Notebook: a nanobody against a Eubacteriales nucleotidyltransferase family protein

The target is a nucleotidyltransferase family protein from Eubacteriales, and the sequence used may be only one domain of it. Enzymes of this broad family transfer nucleotide units onto other molecules. The binder is a nanobody, a single antibody domain whose loops CDR1, CDR2 and CDR3 do most of the recognition. Structures and outcomes alike are computed here, not measured, so every verdict below is a prediction about binding.

Target sequence: MSRLGGVILAAGLSSRMKQFKPLMMIDGKSMIRHVIDLMCGAGAETIVVVTGHNRARIEAHLADAGVLFAFNPDYAHTQQLESLRIGLSALHGHADRILISPADVPLVSPQTVRDLLALSGDFVRPMYHAEAGHPVILDASFIPMLMTYDGPGGLRGAVESSGCILTELDVADRGTVLDNDTPEDFERLRRFFACSNAESER
Starting binder sequence: QVQLVESGGGLVQAGGSLRLSCAASGFTVSEYAMAWYRQAPGKEREWVAAIDGNVNLTKYADSVKGRFTISRDNAKNTVYLQMNSLKPEDTAVYYCYVKLVHKYWGQGTQVTVSA

A model of the two together, with the target as the first chain:
Amino acid sequence: MSRLGGVILAAGLSSRMKQFKPLMMIDGKSMIRHVIDLMCGAGAETIVVVTGHNRARIEAHLADAGVLFAFNPDYAHTQQLESLRIGLSALHGHADRILISPADVPLVSPQTVRDLLALSGDFVRPMYHAEAGHPVILDASFIPMLMTYDGPGGLRGAVESSGCILTELDVADRGTVLDNDTPEDFERLRRFFACSNAESER
Amino acid sequence: QVQLVESGGGLVQAGGSLRLSCAASGFTVSEYAMAWYRQAPGKEREWVAAIDGNVNLTKYADSVKGRFTISRDNAKNTVYLQMNSLKPEDTAVYYCYVKLVHKYWGQGTQVTVSA
């Protein structure tokens, strides 16, 4: 049986927000907790949270979460691919497939993740109205390429230049593309959550 | 100090084989992902193959898959590239690569495949 792991990218500075994004709350639960719960519900056995900015706050908040932490000491000066490399290194072959998500995309539906996991490929991603979303799934066999890629474009560049098998799934789940970079984004997330609950109660 | 020294290049006829070696010093090859890149005249350097540092997962560029094999010998602190069924388009300088805190490249070894 294939082992599933997770990497959550939480090293960013939150420079466009006055609050520290991963710990902002929706329905009494932090954004990063929403992401962890999604990965756990999908069957992830090992989850690594890659920290940087406000490391001590994240680690204290998640002390009971049963996740591993990996620190990017160069978080202020490095791109997201470097944080991903640190998270993948911390998994140390504990997973055959890896869910990858930023900490600021908290409202992806569990069904979307199950649908993504049903697909094969070196790299699997959701597409919402032609926009690539999260989480993405990485086959562990792609890790050697990612760890040694020295070209432009970060993860996207590595995928496009490597001859990897890229699998895309058109989804109706807007949660795959709703991140939290600005106060307007946060209000959009809150409205999305509220509308989703109102629809299910009807 | 970190060094990567490639050897094993040369002139070979199409269909032939070569084995490249990358002898490493200043770090332990089994702890880091390592790769081979190549650069043909007038072209940009391209990734060829890589091996994971902690487990023996390997990955290959489509152009070499099935013909090239990357491996390592931890006792000799050396990474290898076995190149079989060589084609003229494999002609390039081959470089060994590792990223620790910094990026490190070897000096390169020339592989020339004649028709």

Residues are numbered sequentially along each chain as shown, not by an antibody scheme. In the modelled complex, the starting binder sits over a target helix carrying A140 to T148 and reaches the loops on either side. From CDR1, A33 rests on target M147 and A35 on T148. From CDR2, A50, L57 and K59 all lie against P144; K59 also forms a salt bridge with D122, and N54 hydrogen-bonds to H92. From CDR3, Y97 covers T148 and D150, K99 pairs with E82, and K103 pairs with D150. The framework adds Y37, which hydrogen-bonds to the backbone of T148 and D150, W47, against M145 and hydrogen-bonded to T148, and W105, against D150. This design is the first template; each trial is compared with the template of the moment.

Trial 1. The swap is K59R, in CDR2. K59R binding outlook: likely positive, and it becomes the template. The lysine pairs with target D122 and touches P144. The arginine keeps both contacts, adds F142, and hydrogen-bonds to the backbone of G163. Arginine carries the same positive charge on a larger group with more hydrogen-bonding capacity, which probably lets it satisfy D122 and the neighbouring loop together.

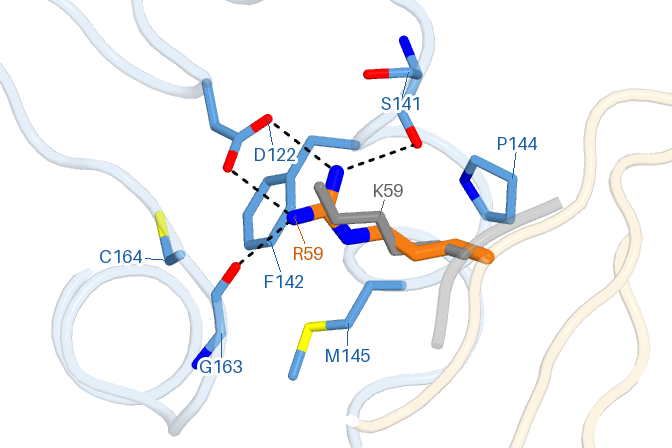
K59R in close-up, with the old side chain gray, the new one orange and target residues including D122, F142, P144 and G163 blue. The close-ups each come from a single predicted structure, whose polar contacts are dashed; a bond that most other predictions lack is treated as absent in the text.

Trial 2. The swap is R59H, at the same CDR2 position. Summary line: R59H and binding to the target. Predicted direction: steeply downward, so the template stays as it was. The template's arginine holds D122, the G163 backbone, F142 and P144. The histidine gives up all of these and rests on M145 instead. Histidine is shorter and mostly uncharged at neutral pH, so it is probably a poor partner for D122.

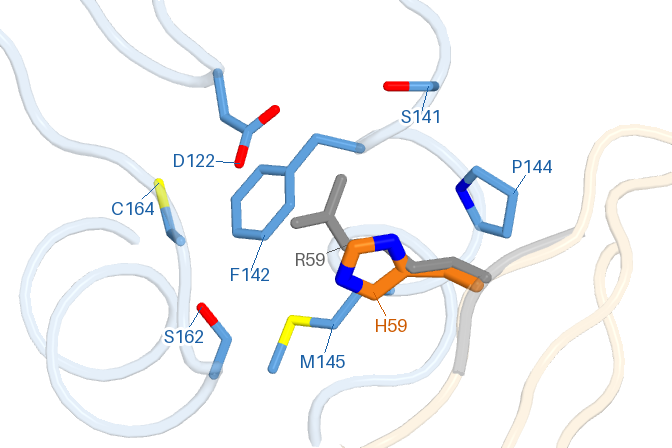
R59H in close-up, with target residues including D122, F142, P144 and M145.

Trial 3. The swap is V101L, in CDR3. From what the model says, V101L likely has no real effect on binding, and the template is kept. The valine has no steady contact with the target, and the leucine only grazes D74. A slightly larger greasy side chain beside a charged aspartate probably has little to gain.

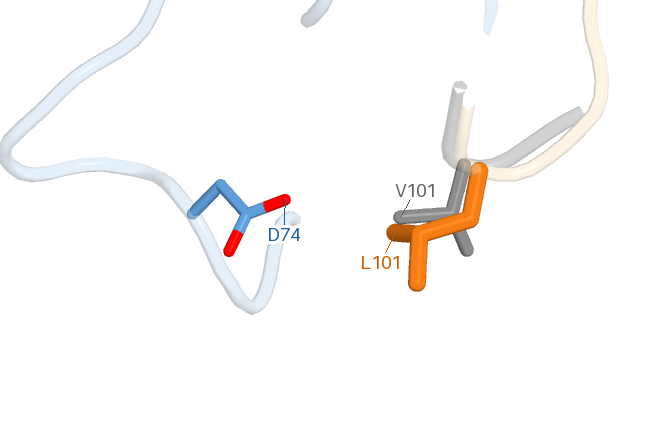
V101L in close-up, with target residue D74.

Trial 4. The swap is D52Y, in CDR2. D52Y — predicted call: no clear difference, so the tyrosine is not carried forward. The template's aspartate lies against P144. The tyrosine keeps that contact, adds I143 and M147, and hydrogen-bonds to the backbone of L88. On paper this is a richer set of contacts, yet no predicted gain comes with it, and the contacts themselves do not say why.

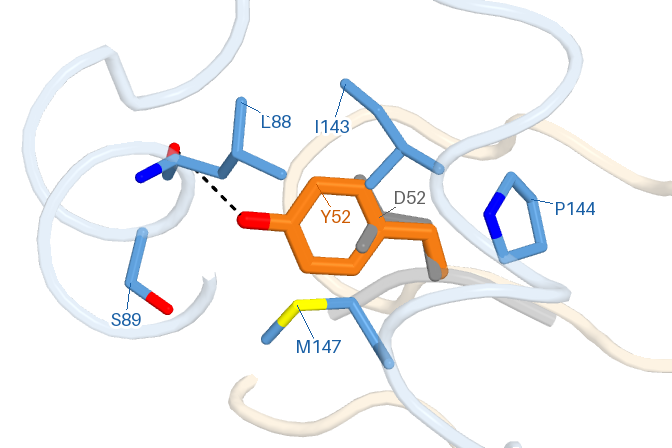
D52Y in close-up, with target residues including L88, I143, P144 and M147.

Trial 5. The swap is L57F, in CDR2. In silico, L57F should lower affinity for the target, and the template stands. The leucine nestles against A140 and P144; the phenylalanine keeps both and adds S141. Nearby, V55 gains contact with H92, but R59 loses its contact with P144. The bulkier ring may be crowding the arginine beside it, so that what it gains locally is paid for by a neighbour.

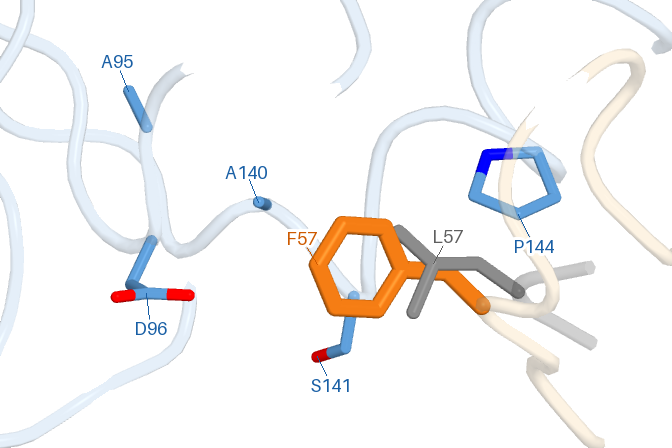
L57F in close-up, with target residues including A140, S141 and P144.

Trial 6. Two swaps go in together, A35H in CDR1 and V55F in CDR2. A35H/V55F binding outlook: likely strongly negative, and neither is kept. In the template, A35 sits against T148 while V55 only brushes H92 and G93. The model does not settle on a reliable placement for the double variant, so its new contacts cannot be read. Putting a larger, polar histidine where a tiny alanine meets the target is one plausible cause, but this trial cannot separate the two swaps.

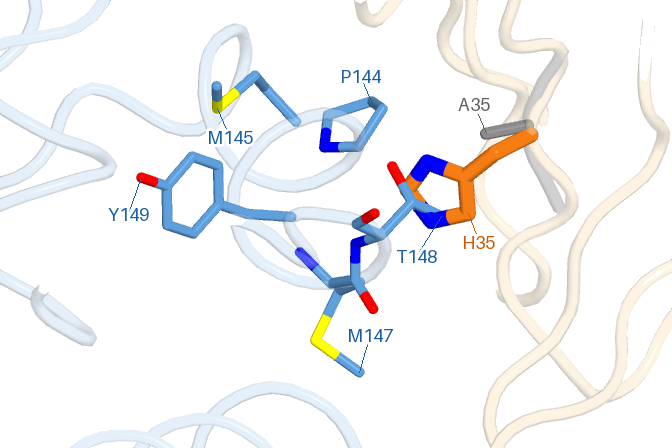
A35H in close-up, the variant laid onto the earlier design's pose, with target residues including M145, M147 and T148.

Trial 7. The swap is R59V, in CDR2. Summary line: R59V and binding to the target. Predicted direction: downward, and the arginine remains in the template. The valine still touches F142 and P144 and adds M145, but the salt bridge with D122 and the hydrogen bond to the G163 backbone are gone. W47 also loses its hydrogen bond to T148, and A50 its contact there. Greasy contact alone probably does not make up for leaving D122 without a charged partner.

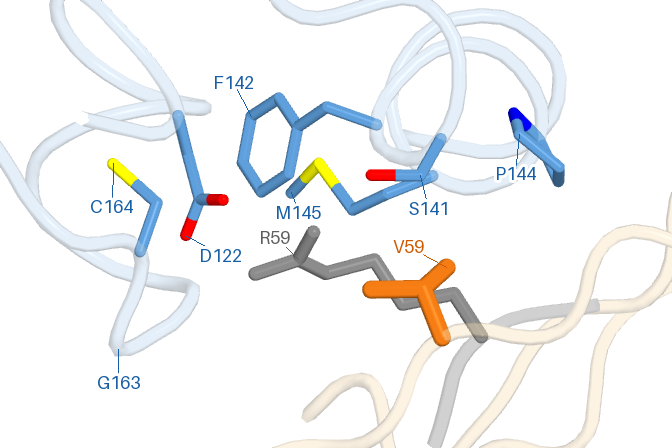
R59V in close-up, with target residues including D122, F142, P144 and M145.

Trial 8. Two CDR2 swaps go in together, I51V and N54P. From what the model says, I51V/N54P likely enhances binding, and the pair becomes the template. Residue 51 grazes P144 before and after, and residue 54 grazes H92 before and after. The contacts therefore do not explain the gain. A stiffer loop is conceivable with proline, but nothing here tests that, and the credit belongs to the pair.

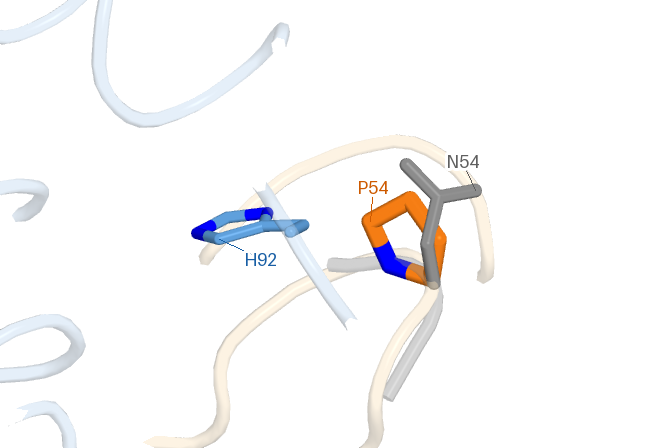
N54P in close-up, with target residue H92.

Trial 9. The swap is R59E, in CDR2. R59E — predicted call: far worse, so the template is unchanged. The arginine pairs with D122, hydrogen-bonds to the backbone of S141 and G163, and lies against F142 and P144. With glutamate, no trustworthy placement emerges. The swap reverses the charge facing D122, and two negative groups probably repel each other there.

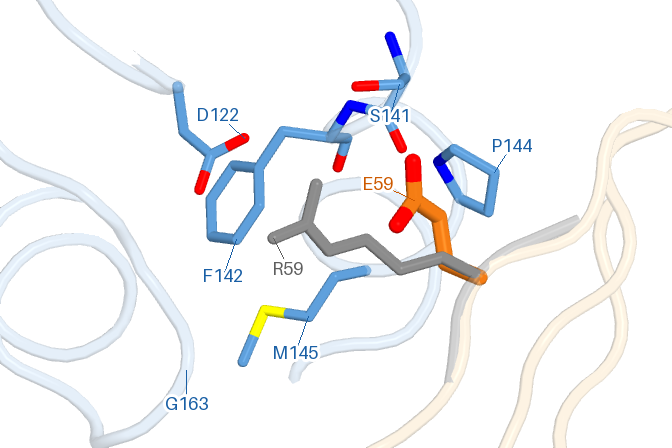
R59E in close-up, the variant laid onto the earlier design's pose, with target residues including D122, S141, F142 and G163.

Trial 10. Two CDR2 swaps go in together, L57I and R59K. In silico, L57I/R59K should greatly lower affinity for the target, and neither is adopted. The isoleucine keeps P144 but exchanges A140 for S141. The lysine still touches F142 and P144, but loses the salt bridge with D122 and the hydrogen bonds to the S141 and G163 backbone. Losing those polar contacts probably hurts, though the share owed to each swap is not resolved here.

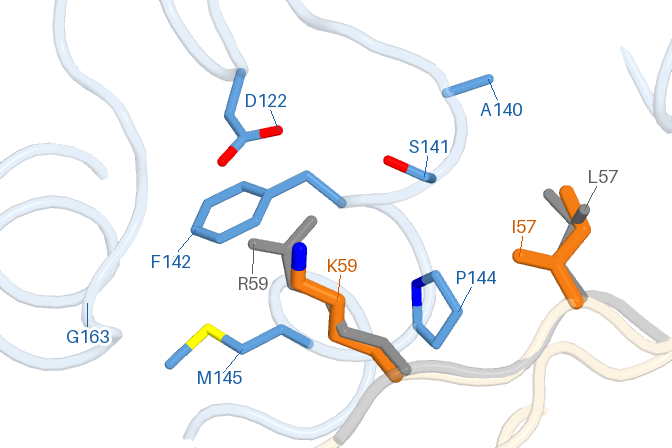
R59K and L57I in close-up, with target residues including D122, A140, S141 and P144.

Trial 11. The swap is A33V, in CDR1. A33V binding outlook: likely strongly negative, and alanine stays in the template. A33 rests directly on M147. With valine, the model finds no dependable arrangement of the complex. Valine is just as greasy as alanine but larger, so lack of room beside M147 is the likelier problem.

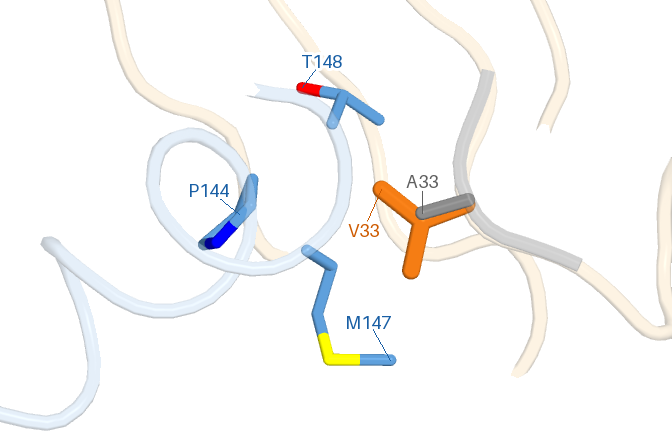
A33V in close-up, with target residues P144, M147 and T148.

Trial 12. The swap is R59F, in CDR2. Summary line: R59F and binding to the target. Predicted direction: steeply downward, with the template left alone. The arginine's salt bridge to D122 and its backbone hydrogen bonds have no equivalent in phenylalanine, and the variant's placement is too uncertain to read. An uncharged aromatic ring probably cannot stand in for a positive charge beside D122.

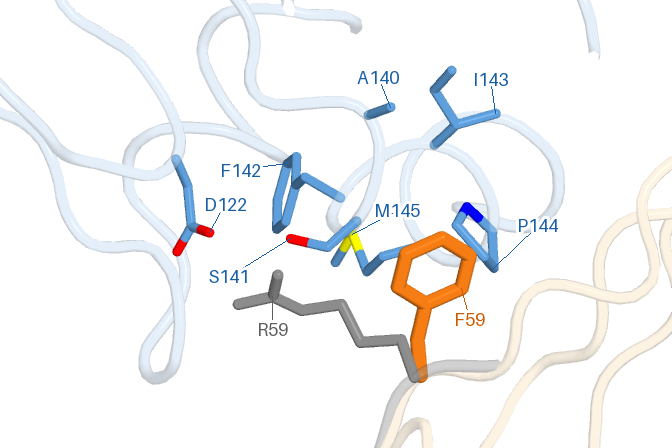
R59F in close-up, the variant laid onto the earlier design's pose, with target residues including D122, F142, P144 and M145.

Trial 13. The swap is R59K, in CDR2, this time by itself. From what the model says, R59K likely diminishes binding, and arginine is retained. The lysine keeps the salt bridge with D122 and the contact with P144, but loses F142 and the hydrogen bonds to the S141 and G163 backbone. P54 gains contact with H92, without rescuing the result. Charge alone seems to be only part of arginine's value; its wider hydrogen bonding probably supplies the rest.

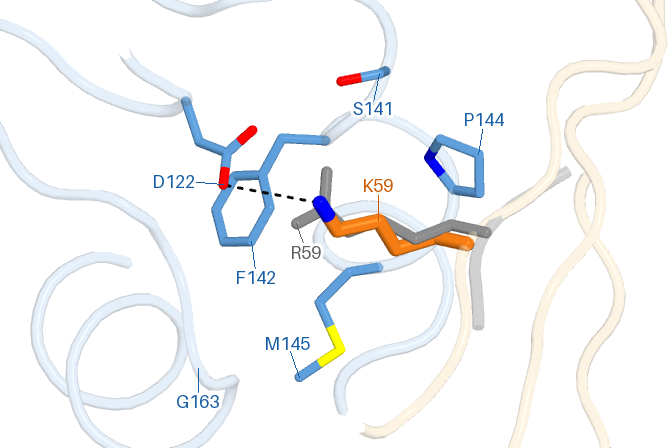
R59K in close-up, with target residues including D122, S141, F142 and G163.

Trial 14. The swap is A50S, in CDR2. A50S — predicted call: far worse, and the template holds. A50 lies against P144 and T148. With serine, the complex is no longer placed with confidence. Serine is only slightly larger than alanine but polar, so a hydroxyl group is probably unwelcome in this close contact.

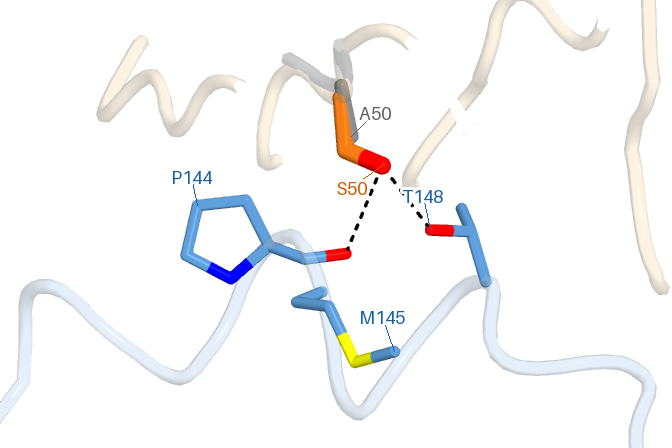
A50S in close-up, with target residues P144, M145 and T148.

Trial 15. Two swaps go in together, A50R in CDR2 and Y97D in CDR3. In silico, A50R/Y97D should greatly lower affinity for the target, and both are dropped. A50 touches P144 and T148, while Y97 covers T148 and D150. The double variant has no reliable placement. A long charged side chain replaces a small one, and an aspartate arrives near the target's own D150; either could do harm, and this trial does not tell them apart.

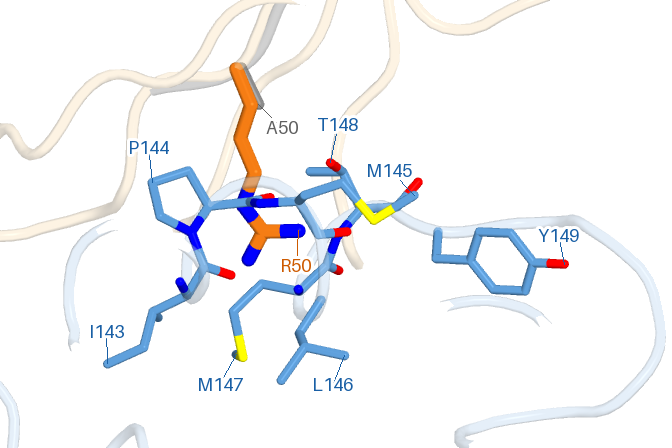
A50R in close-up, the variant laid onto the earlier design's pose, with target residues including P144, M145 and T148.

Trial 16. The swap is A35H, in CDR1, now without a partner. A35H binding outlook: likely strongly negative, so alanine stays. A35 sits against T148, and with histidine the model again fails to commit to a pose. This swap is therefore enough by itself to spoil the prediction, probably because the side chain is too large for the space; what V55F contributes in trial 6 remains unknown.

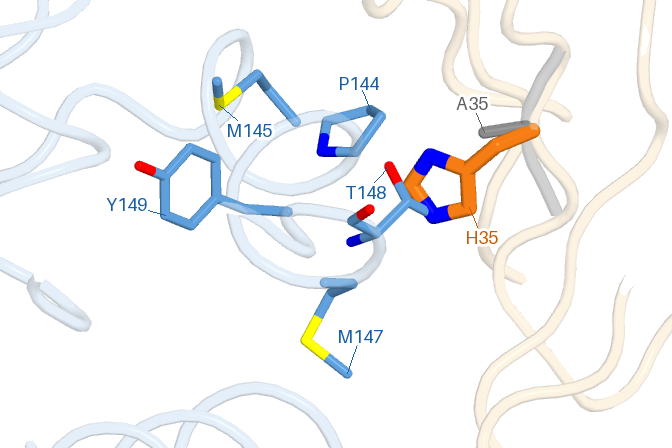
A35H in close-up, the variant laid onto the earlier design's pose, with target residues including M145, M147 and T148.

Trial 17. The swap is Y97T, in CDR3. Summary line: Y97T and binding to the target. Predicted direction: steeply downward, and tyrosine remains in the template. Y97 spreads over T148 and D150. With threonine, no firm placement is found. Threonine is much smaller and has no aromatic ring, so it probably cannot cover the same surface.

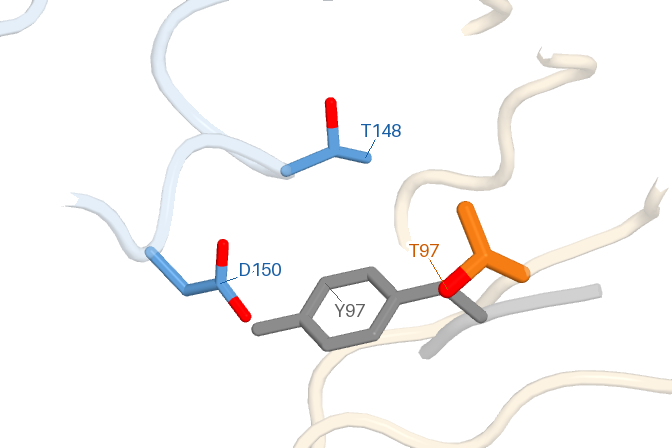
Y97T in close-up, with target residues T148 and D150.

Trial 18. The swap is K99L, in CDR3. From what the model says, K99L likely enhances binding, and it joins the template. The lysine forms a salt bridge with E82 but also sits close to R85, which has the same charge. The leucine gives up the salt bridge and lies against R85 instead. Relief from that repulsion, together with the new contact, probably outweighs the lost pairing.

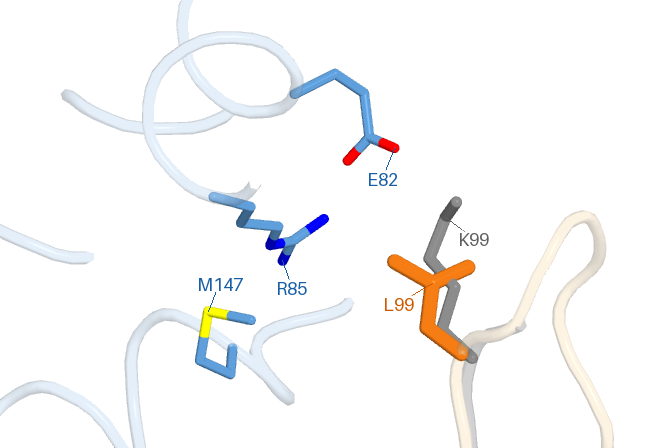
K99L in close-up, with target residues E82, R85 and M147.

The template after trial 18 is the best design overall. It carries K59R, I51V, N54P and K99L, and is predicted to bind far better than the start.

Final binder sequence: QVQLVESGGGLVQAGGSLRLSCAASGFTVSEYAMAWYRQAPGKEREWVAAVDGPVNLTRYADSVKGRFTISRDNAKNTVYLQMNSLKPEDTAVYYCYVLLVHKYWGQGTQVTVSA

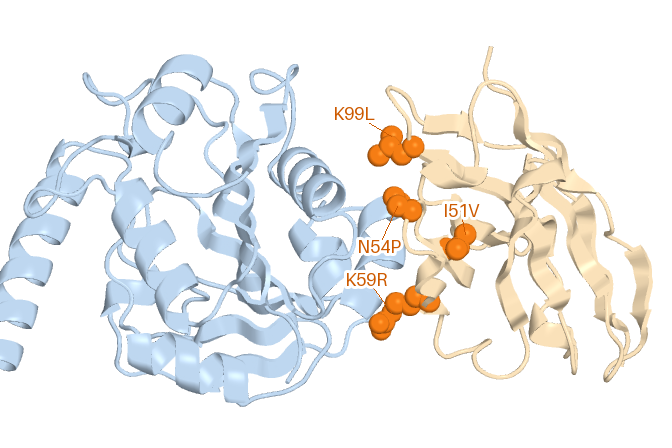
The whole final complex, with the target pale blue, the binder pale orange and the side chains that differ from the start shown as orange spheres.

What this target wants from a binder, as far as the predictions go, is a close fit on the helix around P144 to T148, with well-chosen charges at its edges. Position 59 is the most thoroughly tested. Arginine is favored there, since it answers D122 and also reaches the S141 and G163 backbone. Lysine is a weaker substitute, and histidine, valine, phenylalanine and glutamate all fare worse than arginine.

Positions 33, 35 and 50 favor alanine against M147, T148 and P144. Valine at 33, histidine at 35 and serine at 50 are each predicted to be strongly harmful, so added bulk or polarity is best avoided there. Position 97 favors a broad aromatic side chain over T148 and D150; threonine does badly alone, while aspartate is tried only alongside A50R. At 57, leucine is preferred to phenylalanine, and isoleucine is never tested by itself.

Near R85, position 99 favors a greasy leucine over a lysine, even at the cost of a salt bridge with E82. The I51V/N54P pair is favored as a unit, for reasons the contacts leave open. Positions 52 and 101 look tolerant of the swaps tried. Y37, W47, K103 and W105 hold contacts throughout the final model, with K103 pairing with D150, but they are never varied, so keeping them is a sensible default and not a tested lesson.